# Side-chain substitutions in a nanobody modelled against RNA polymerase II subunit G

A phenylalanine on a strand near the target's C terminus lay against both CDR1 and CDR2 of the starting nanobody. The target was DNA-directed RNA polymerase II subunit G from core chlorophytes.

Target sequence: MFFYLALDREVELHPQFFGPRLRQTLEEKLKQTVEGTCSSKYGFIICVTQLHSVGKGVILEGSGFARFKVNYGCIVFRPFKNEVADALVTAVTNMGFFASIGPLNVFVSSHCIPDDFEYSSHGEQFVSEDEMVQIEKGCEVRLRITGAKYQNNTIFCIGTINDNYLGVLKSTVA

Starting nanobody: QVQLVESGGGLVQAGGSLRLSCAASGSILNFMYDGWYRQAPGKQRELVAAIVALEGIKYADSVKGRFTLSRDNAKNTVYLQMNSLKPEDTAVYYCNVIGREQYWGQGTQVTVSS

Predicted starting complex, target first:
């Protein structure tokens, strides 16, 4: 899920920012540019942790801005196939349920829910045969990610709870 | 907050066509699920058609071949093209989208006369 990476980025600044605060201004601009963004290669960039190095500026023809190559450390968040994670259920339909893992949205199809659960439209929930366990908005589930796709500057995931050691997390001492 | 605005319902004769629209307000929506449900008087709400991320489009058996679901990402709008309408298609049609939260439209009435 969370990873520390060193990444390169080109950052453009107006010459009015050249001076003793150049490094600080580059870091602020970098954070504004990359934090909270999502890419297919790195996932979500959560935060920039430090500025490792700054290359020499190159003046851009036509604009007068300078381009700096910056190497920086950051924390990223991305899913891996077969990764097990705890998720918060956000919606339940007869087709399955939706859950979140931080910035990730995960769909669990009804076919990926154990066969002893049935959908109840009255409560917008899946209920086990013995009625002891419910999957409803606000509950926590342990799921395995079975697929992910980058689309529209976000990552969509699918998962399953139909396996041993997966499913609704009960209020018990671990 | 996301608000859903439904349009395109109304009265139509059997065999006719209607196109329902559901426009979402606010920023571009990264929904995993966009779809339409319907509810006839005295019946449970039922799925009509949905786009589910990574799984494609699903239709209820009763509407396959007659209804077509599509999405215009630039307009942030989901469309339901309903052709060869039958009196049994008479219902209130609800737009439903799911991302981090679930949202429902107010409903639009579709009435198909014989």
């Amino acid at each position: 899920m969370f990873f520390y990476l060193a990444l390169d980025r080109e950052v453009e600044l107006h010459p009015q920012f050249f001076g003793p605060r150049l490094r600080q201004t580059l870091e602020e601009k970098l954070k504004q540019t990359v934090e909270g963004t999502c890419s297919s290669k790195y996932g979500f960039i959560i935060c920039v942790t430090q500025l490792h190095s700054v290359g020499k500026g190159v003046i851009l023809e036509g604009s007068g801005f300078a381009r700096f190559k910056v190497n920086y450390g950051c924390i990223v968040f991305r899913p891996f196939k077969n990764e097990v994670a705890d998720a918060l259920v956000t919606a339940v339909t007869n087709m399955g349920f939706f859950a979140s893992i931080g910035p990730l949205n995960v769909f669990v199809s009804s076919h990926c829910i154990p066969d002893d659960f049935e959908y109840s439209s009255h409560g917008e929930q899946f209920v086990s045969e013995d009625e002891m366990v419910q999957i409803e908005k606000g509950c926590e589930v342990r799921l395995r990610i079975t697929g992910a796709k980058y689309q529209n500057n976000t990552i969509f995931c699918i998962g399953t709870i139909n396996d041993n050691y997966l499913g609704v997390l009960k209020s018990t001492v671990a | 907050q996301v608000q859903l605005v439904e349009s395109g319902g109304g009265l139509v004769q059997a065999g006719g066509s209607l196109r329902l629209s559901c426009a979402a307000s606010g920023s571009i929506l990264n929904f995993m699920y966009d779809g339409w449900y319907r509810q006839a008087p005295g019946k449970q709400r039922e799925l009509v058609a949905a786009i589910v991320a990574l799984e494609g489009i699903k239709y209820a058996d009763s509407v396959k071949g007659r209804f077509t679901l599509s999405r215009d990402n630039a307009k942030n709008t989901v469309y339901l093209q309903m052709n060869s309408l039958k009196p049994e298609d008479t219902a209130v049609y609800y737009c439903n989208v799911i991302g981090r939260e679930q949202y429902w439209g107010q409903g639009t009435q579709v009435t198909v006369s014989s």

All structures and binding changes were computed, and none was checked experimentally. Numbering is sequential along each chain rather than by an antibody scheme. Each variant was made from, and compared with, the best design so far, termed the reference.

## 1. I to M at position 98

The binder's I98, in CDR3, lay against target A91 and F98. Predicted binding after mutation to M was far worse than that of the reference. No reliable pose was obtained, so the cause could not be traced to particular contacts.

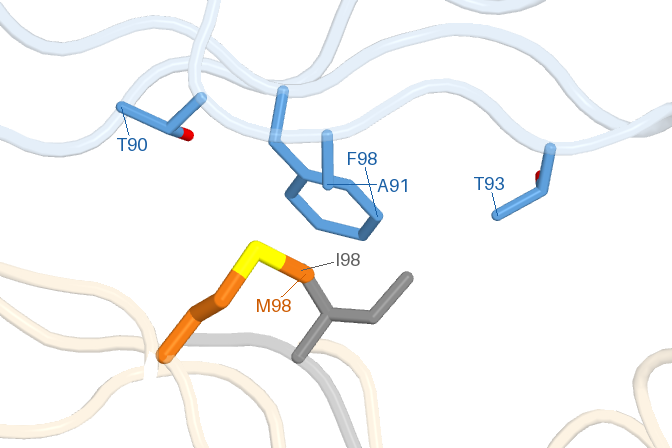
I to M at position 98 near target A91 and F98, with the old side chain gray, the new one orange and target residues blue. Only one of the repeated predictions is pictured each time, with dashes for its possible hydrogen bonds; the description keeps to bonds found in a majority of the models.

## 2. M to F at position 32

In CDR1, M32 nestled among target F98, N105, V106, F107 and F156. Given F here, the variant was expected to fall short of the reference. Its placement was uncertain, but a rigid ring may fit these crowded surroundings less readily than flexible methionine.

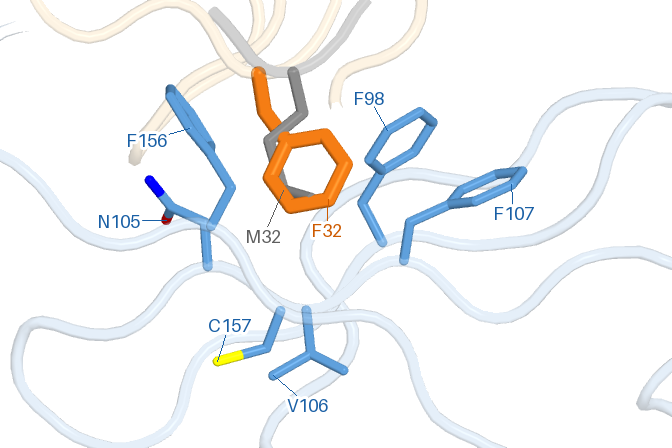
M to F at position 32 near target F98, F107 and F156.

## 3. V to I at position 52 and R to H at position 100

V52 in CDR2 touched target F107, while R100 in CDR3 hydrogen-bonded to the backbone of target G102. With I and H installed, the nanobody was predicted to be a superior binder, and it became the reference.

I52 reached target M95 as well as F107. H100 rested against target P103 and N105, hydrogen-bonding to S100, N105 and the P103 backbone. Added nonpolar contact and a compact polar ring could each have helped, but their contributions were not separated.

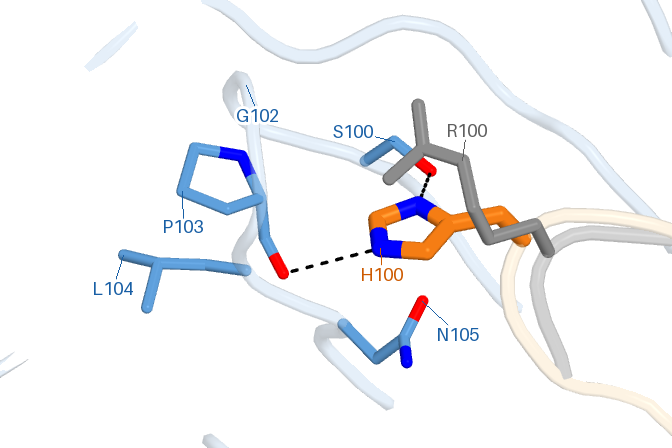
R to H at position 100 near target S100, P103 and N105.

## 4. A to V at position 53

A53 in CDR2 contacted target F156. The V variant was computed to bind more tightly than the reference and replaced it. Valine kept the same partner, and its additional methyl groups probably covered the ring more fully.

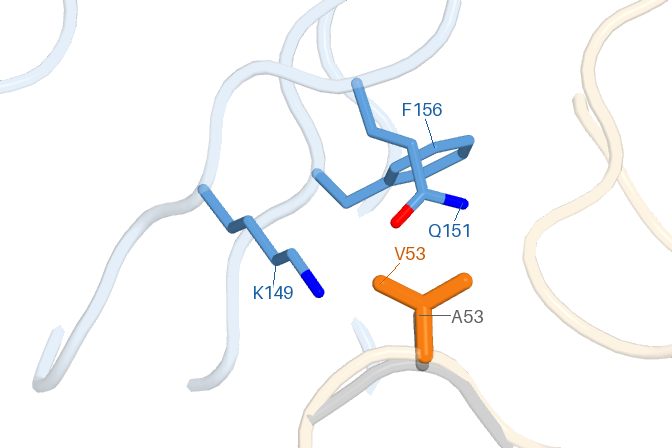
A to V at position 53 near target F156.

## 5. I to M at position 98

This mutation was repeated in the updated reference, where I98 still met target A91 and F98. Predicted binding was far worse. Methionine retained both partners, but the binder's H100 lost its hydrogen bond to target S100 and its packing against N105. Branched isoleucine may brace CDR3 better than a flexible chain.

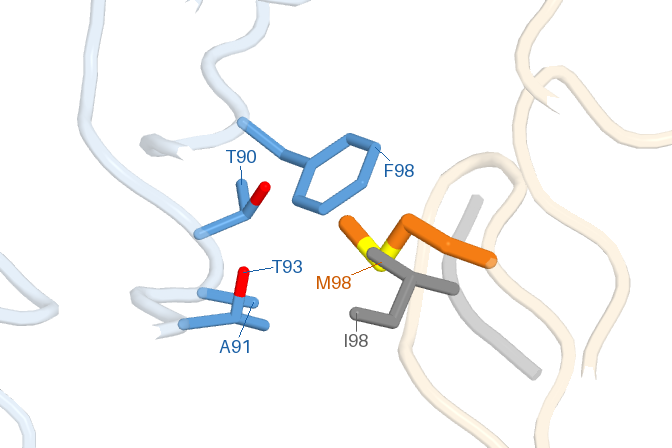
I to M at position 98 near target A91, T93 and F98.

## 6. Q to V at position 102

Q102 in CDR3 leaned on target A91. With V substituted, the variant was expected to fall far short of the reference. Valine only grazed target T90 and A91, and the binder's H100 lost hydrogen bonds to target S100 and the P103 backbone. Glutamine may help position the loop.

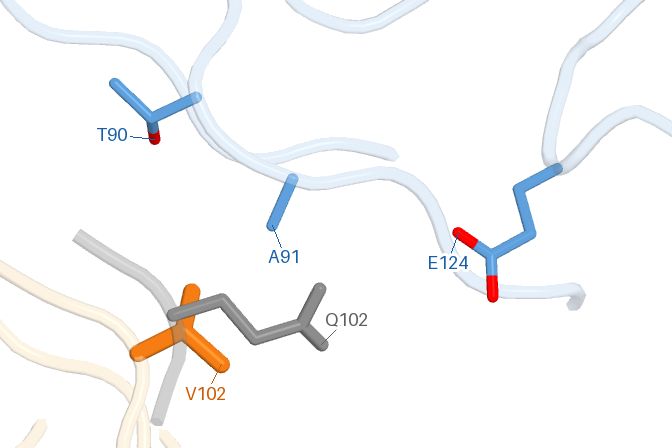
Q to V at position 102 near target T90 and A91.

## 7. H to G at position 100

The binder's H100 engaged target S100, P103 and N105. With G in its place, the nanobody was modelled as an inferior binder. Glycine made only a backbone hydrogen bond to target T90, and framework Y37 gained a bond to target N94. These apparently could not replace the ring's interactions.

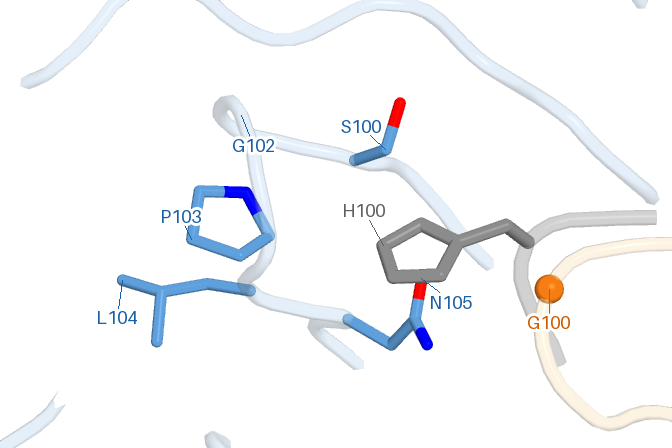
H to G at position 100 near target S100, P103 and N105.

## 8. Y to M at position 33

Y33 in CDR1 lay against target M95 and F98. The M variant was predicted to bind more tightly and became the reference. M33 touched only F98, while the binder's A50 gained contact with target M95 and its M32 left V106. The slimmer side chain may have let the surfaces settle together differently.

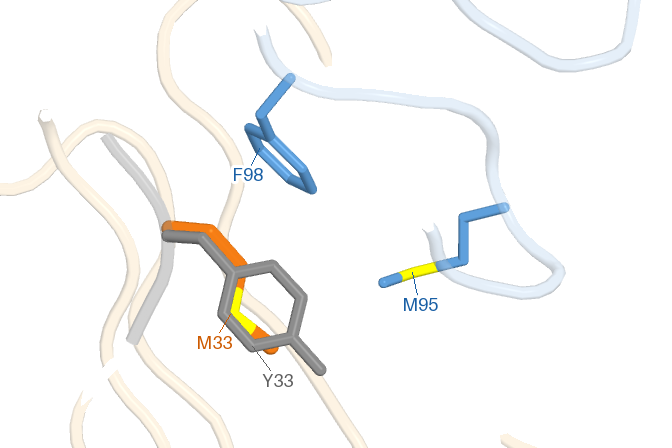
Y to M at position 33 near target M95 and F98.

## 9. L to E at position 54

L54 in CDR2 fitted against target A148, K149, C157 and I158. Computed binding after mutation to E was far worse than that of the reference. Glutamate kept only K149 and I158, forming no salt bridge with the lysine, and the binder's H100 lost hydrogen bonds. Placing a charge on this largely nonpolar patch was probably costly.

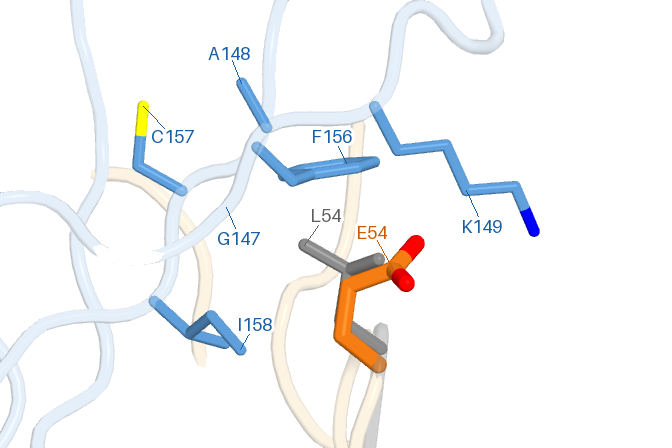
L to E at position 54 near target A148, K149, C157 and I158.

## 10. V to M at position 53 and H to K at position 100

The binder's V53 touched target F156, and its H100 engaged S100 and P103 through N105. Given M and K, the variant was expected to fall short of the reference. M53 kept F156 and added target Q151, whereas K100 merely brushed T90 and N105. Losing the histidine contacts was a plausible cause, although neither mutation was tested alone.

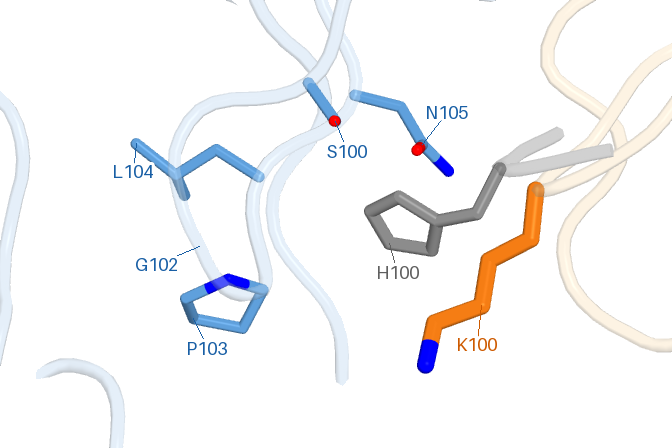
H to K at position 100 near target S100, P103 and N105.

## 11. G to R at position 99

G99 in CDR3 made marginal contact with target T90 and N105. With R installed, the nanobody was predicted to be an inferior binder. Arginine only skimmed N105, and the neighbouring H100 lost its hold on target S100 and P103. Glycine may permit a loop conformation that seats the histidine.

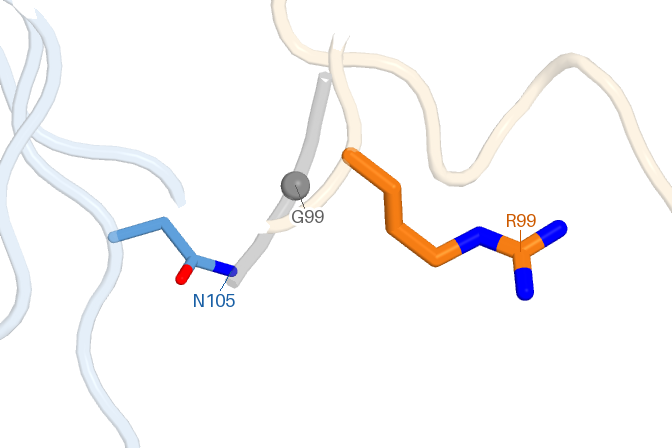
G to R at position 99 near target N105.

## 12. N to Y at position 30

N30 in CDR1 touched target N152, T154 and F156 and hydrogen-bonded to the N152 backbone. The Y variant was computed to bind about as tightly as the reference, which was retained. Tyrosine contacted only N152, suggesting that asparagine's other interactions were dispensable.

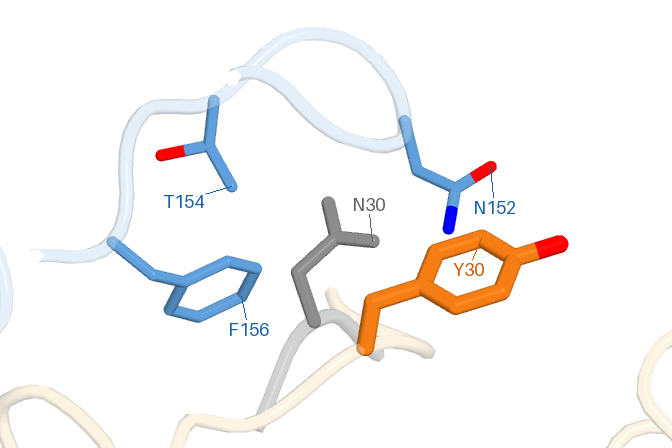
N to Y at position 30 near target N152, T154 and F156.

## 13. N to F at position 30

The binder's N30, beside target N152, T154 and F156, was next changed to F. Predicted binding was far worse than that of the reference. Phenylalanine left N152 and lay against target N105, T154 and F156. Contacts shifted elsewhere too, with the binder's L54 losing target A148 and its H100 losing the bond to S100. Since tyrosine was tolerated, the ring's placement seemed more important than its size.

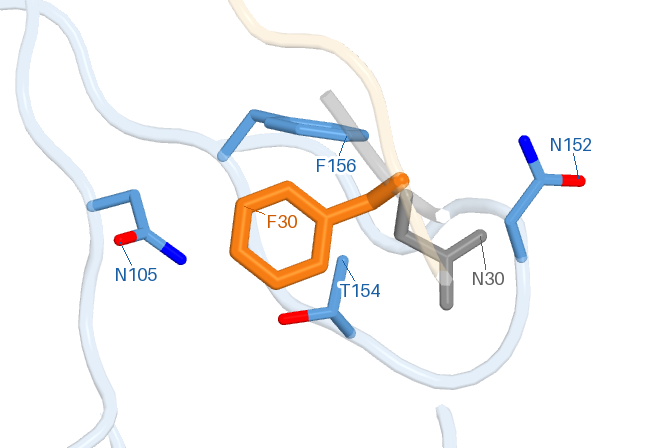
N to F at position 30 near target N105, T154 and F156.

## 14. N to D at position 30 and H to K at position 100

The binder's N30 bonded to the backbone of target N152, and its H100 to S100 and the backbones of P103 and N105. Given D and K, the variant was expected to fall short of the reference. Both new side chains made only glancing contacts, D30 around target T154 and F156 and K100 around P103 and N105. Either charged residue could have been responsible.

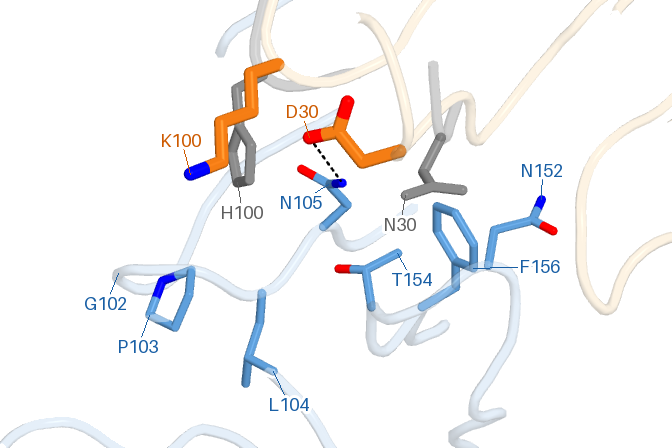
N to D at position 30 and H to K at position 100 near target P103, N105, T154 and F156.

## 15. I to L at position 52 and Q to M at position 102

The binder's I52 met target M95, F98 and F107, and its Q102 met A91. With L and M installed, the nanobody was modelled as a far inferior binder. Both positions kept their partners, so local contacts did not explain the result. The binder's H100 lost hold of target S100 and P103, perhaps reflecting a CDR3 shift caused by either mutation.

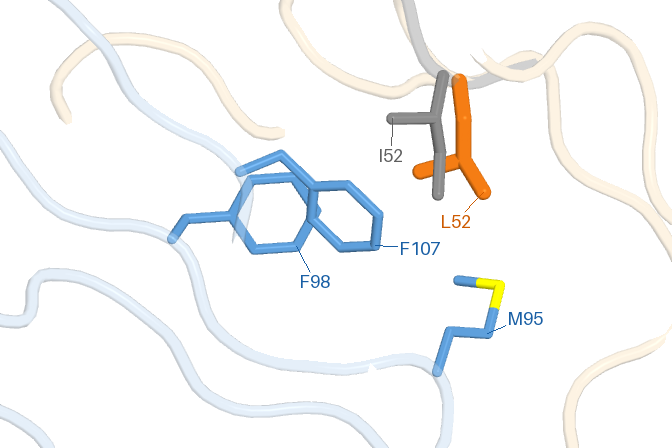
I to L at position 52 near target M95, F98 and F107.

## 16. N to S at position 30

The binder's N30 still contacted target N152, T154 and F156. The S variant was predicted to bind about as tightly as the reference, which was kept. Like tyrosine, serine touched only N152, again suggesting that the backbone hydrogen bond contributed little.

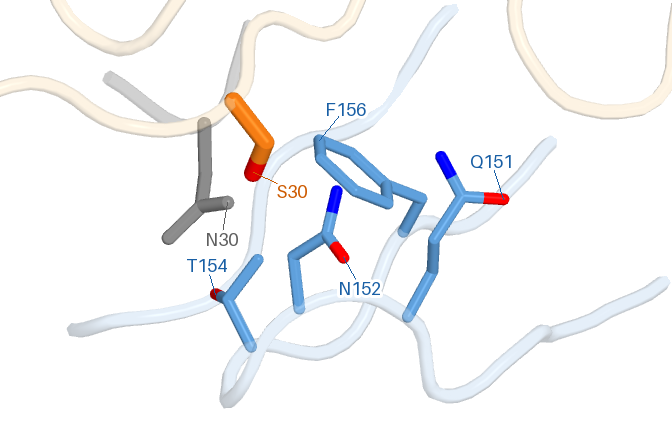
N to S at position 30 near target N152, T154 and F156.

## Final design and preferences of the site

Variant 8 was the best overall, carrying Y to M at position 33, V to I at 52, A to V at 53 and R to H at 100. It was predicted to bind far better than the starting nanobody, with a confidently modelled interface.

Final sequence: QVQLVESGGGLVQAGGSLRLSCAASGSILNFMMDGWYRQAPGKQRELVAAIIVLEGIKYADSVKGRFTLSRDNAKNTVYLQMNSLKPEDTAVYYCNVIGHEQYWGQGTQVTVSS

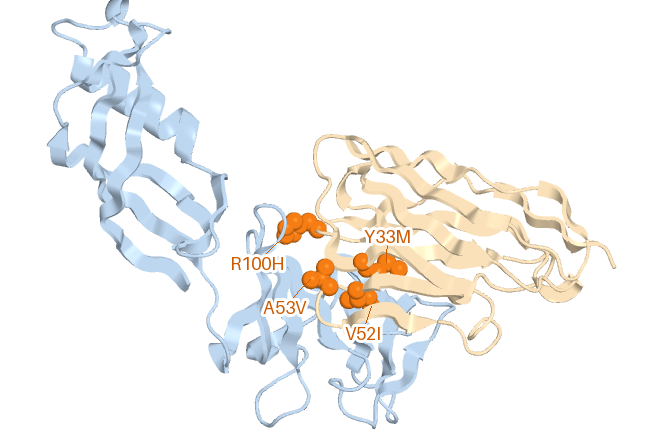
The final complex, with the target pale blue, the binder pale orange and side chains that differ from the start as orange spheres.

The predictions favored aliphatic side chains over the target's nonpolar surface at M95, F98, F107, F156 and I158. On the binder, this meant flexible methionine at positions 32 and 33 and branched residues at I52, V53, L54 and I98. They disfavored phenylalanine at 32, glutamate at 54 and methionine at 98.

For the target's more polar stretch from S100 to N105, they favored the binder's H100, with G99 and Q102 preserved around it. Many weaker predicted binders lost this histidine's hydrogen bonds, even after distant mutations. Binder position 30 accepted asparagine, serine or tyrosine, each polar and in contact with target N152, whereas phenylalanine was disfavored.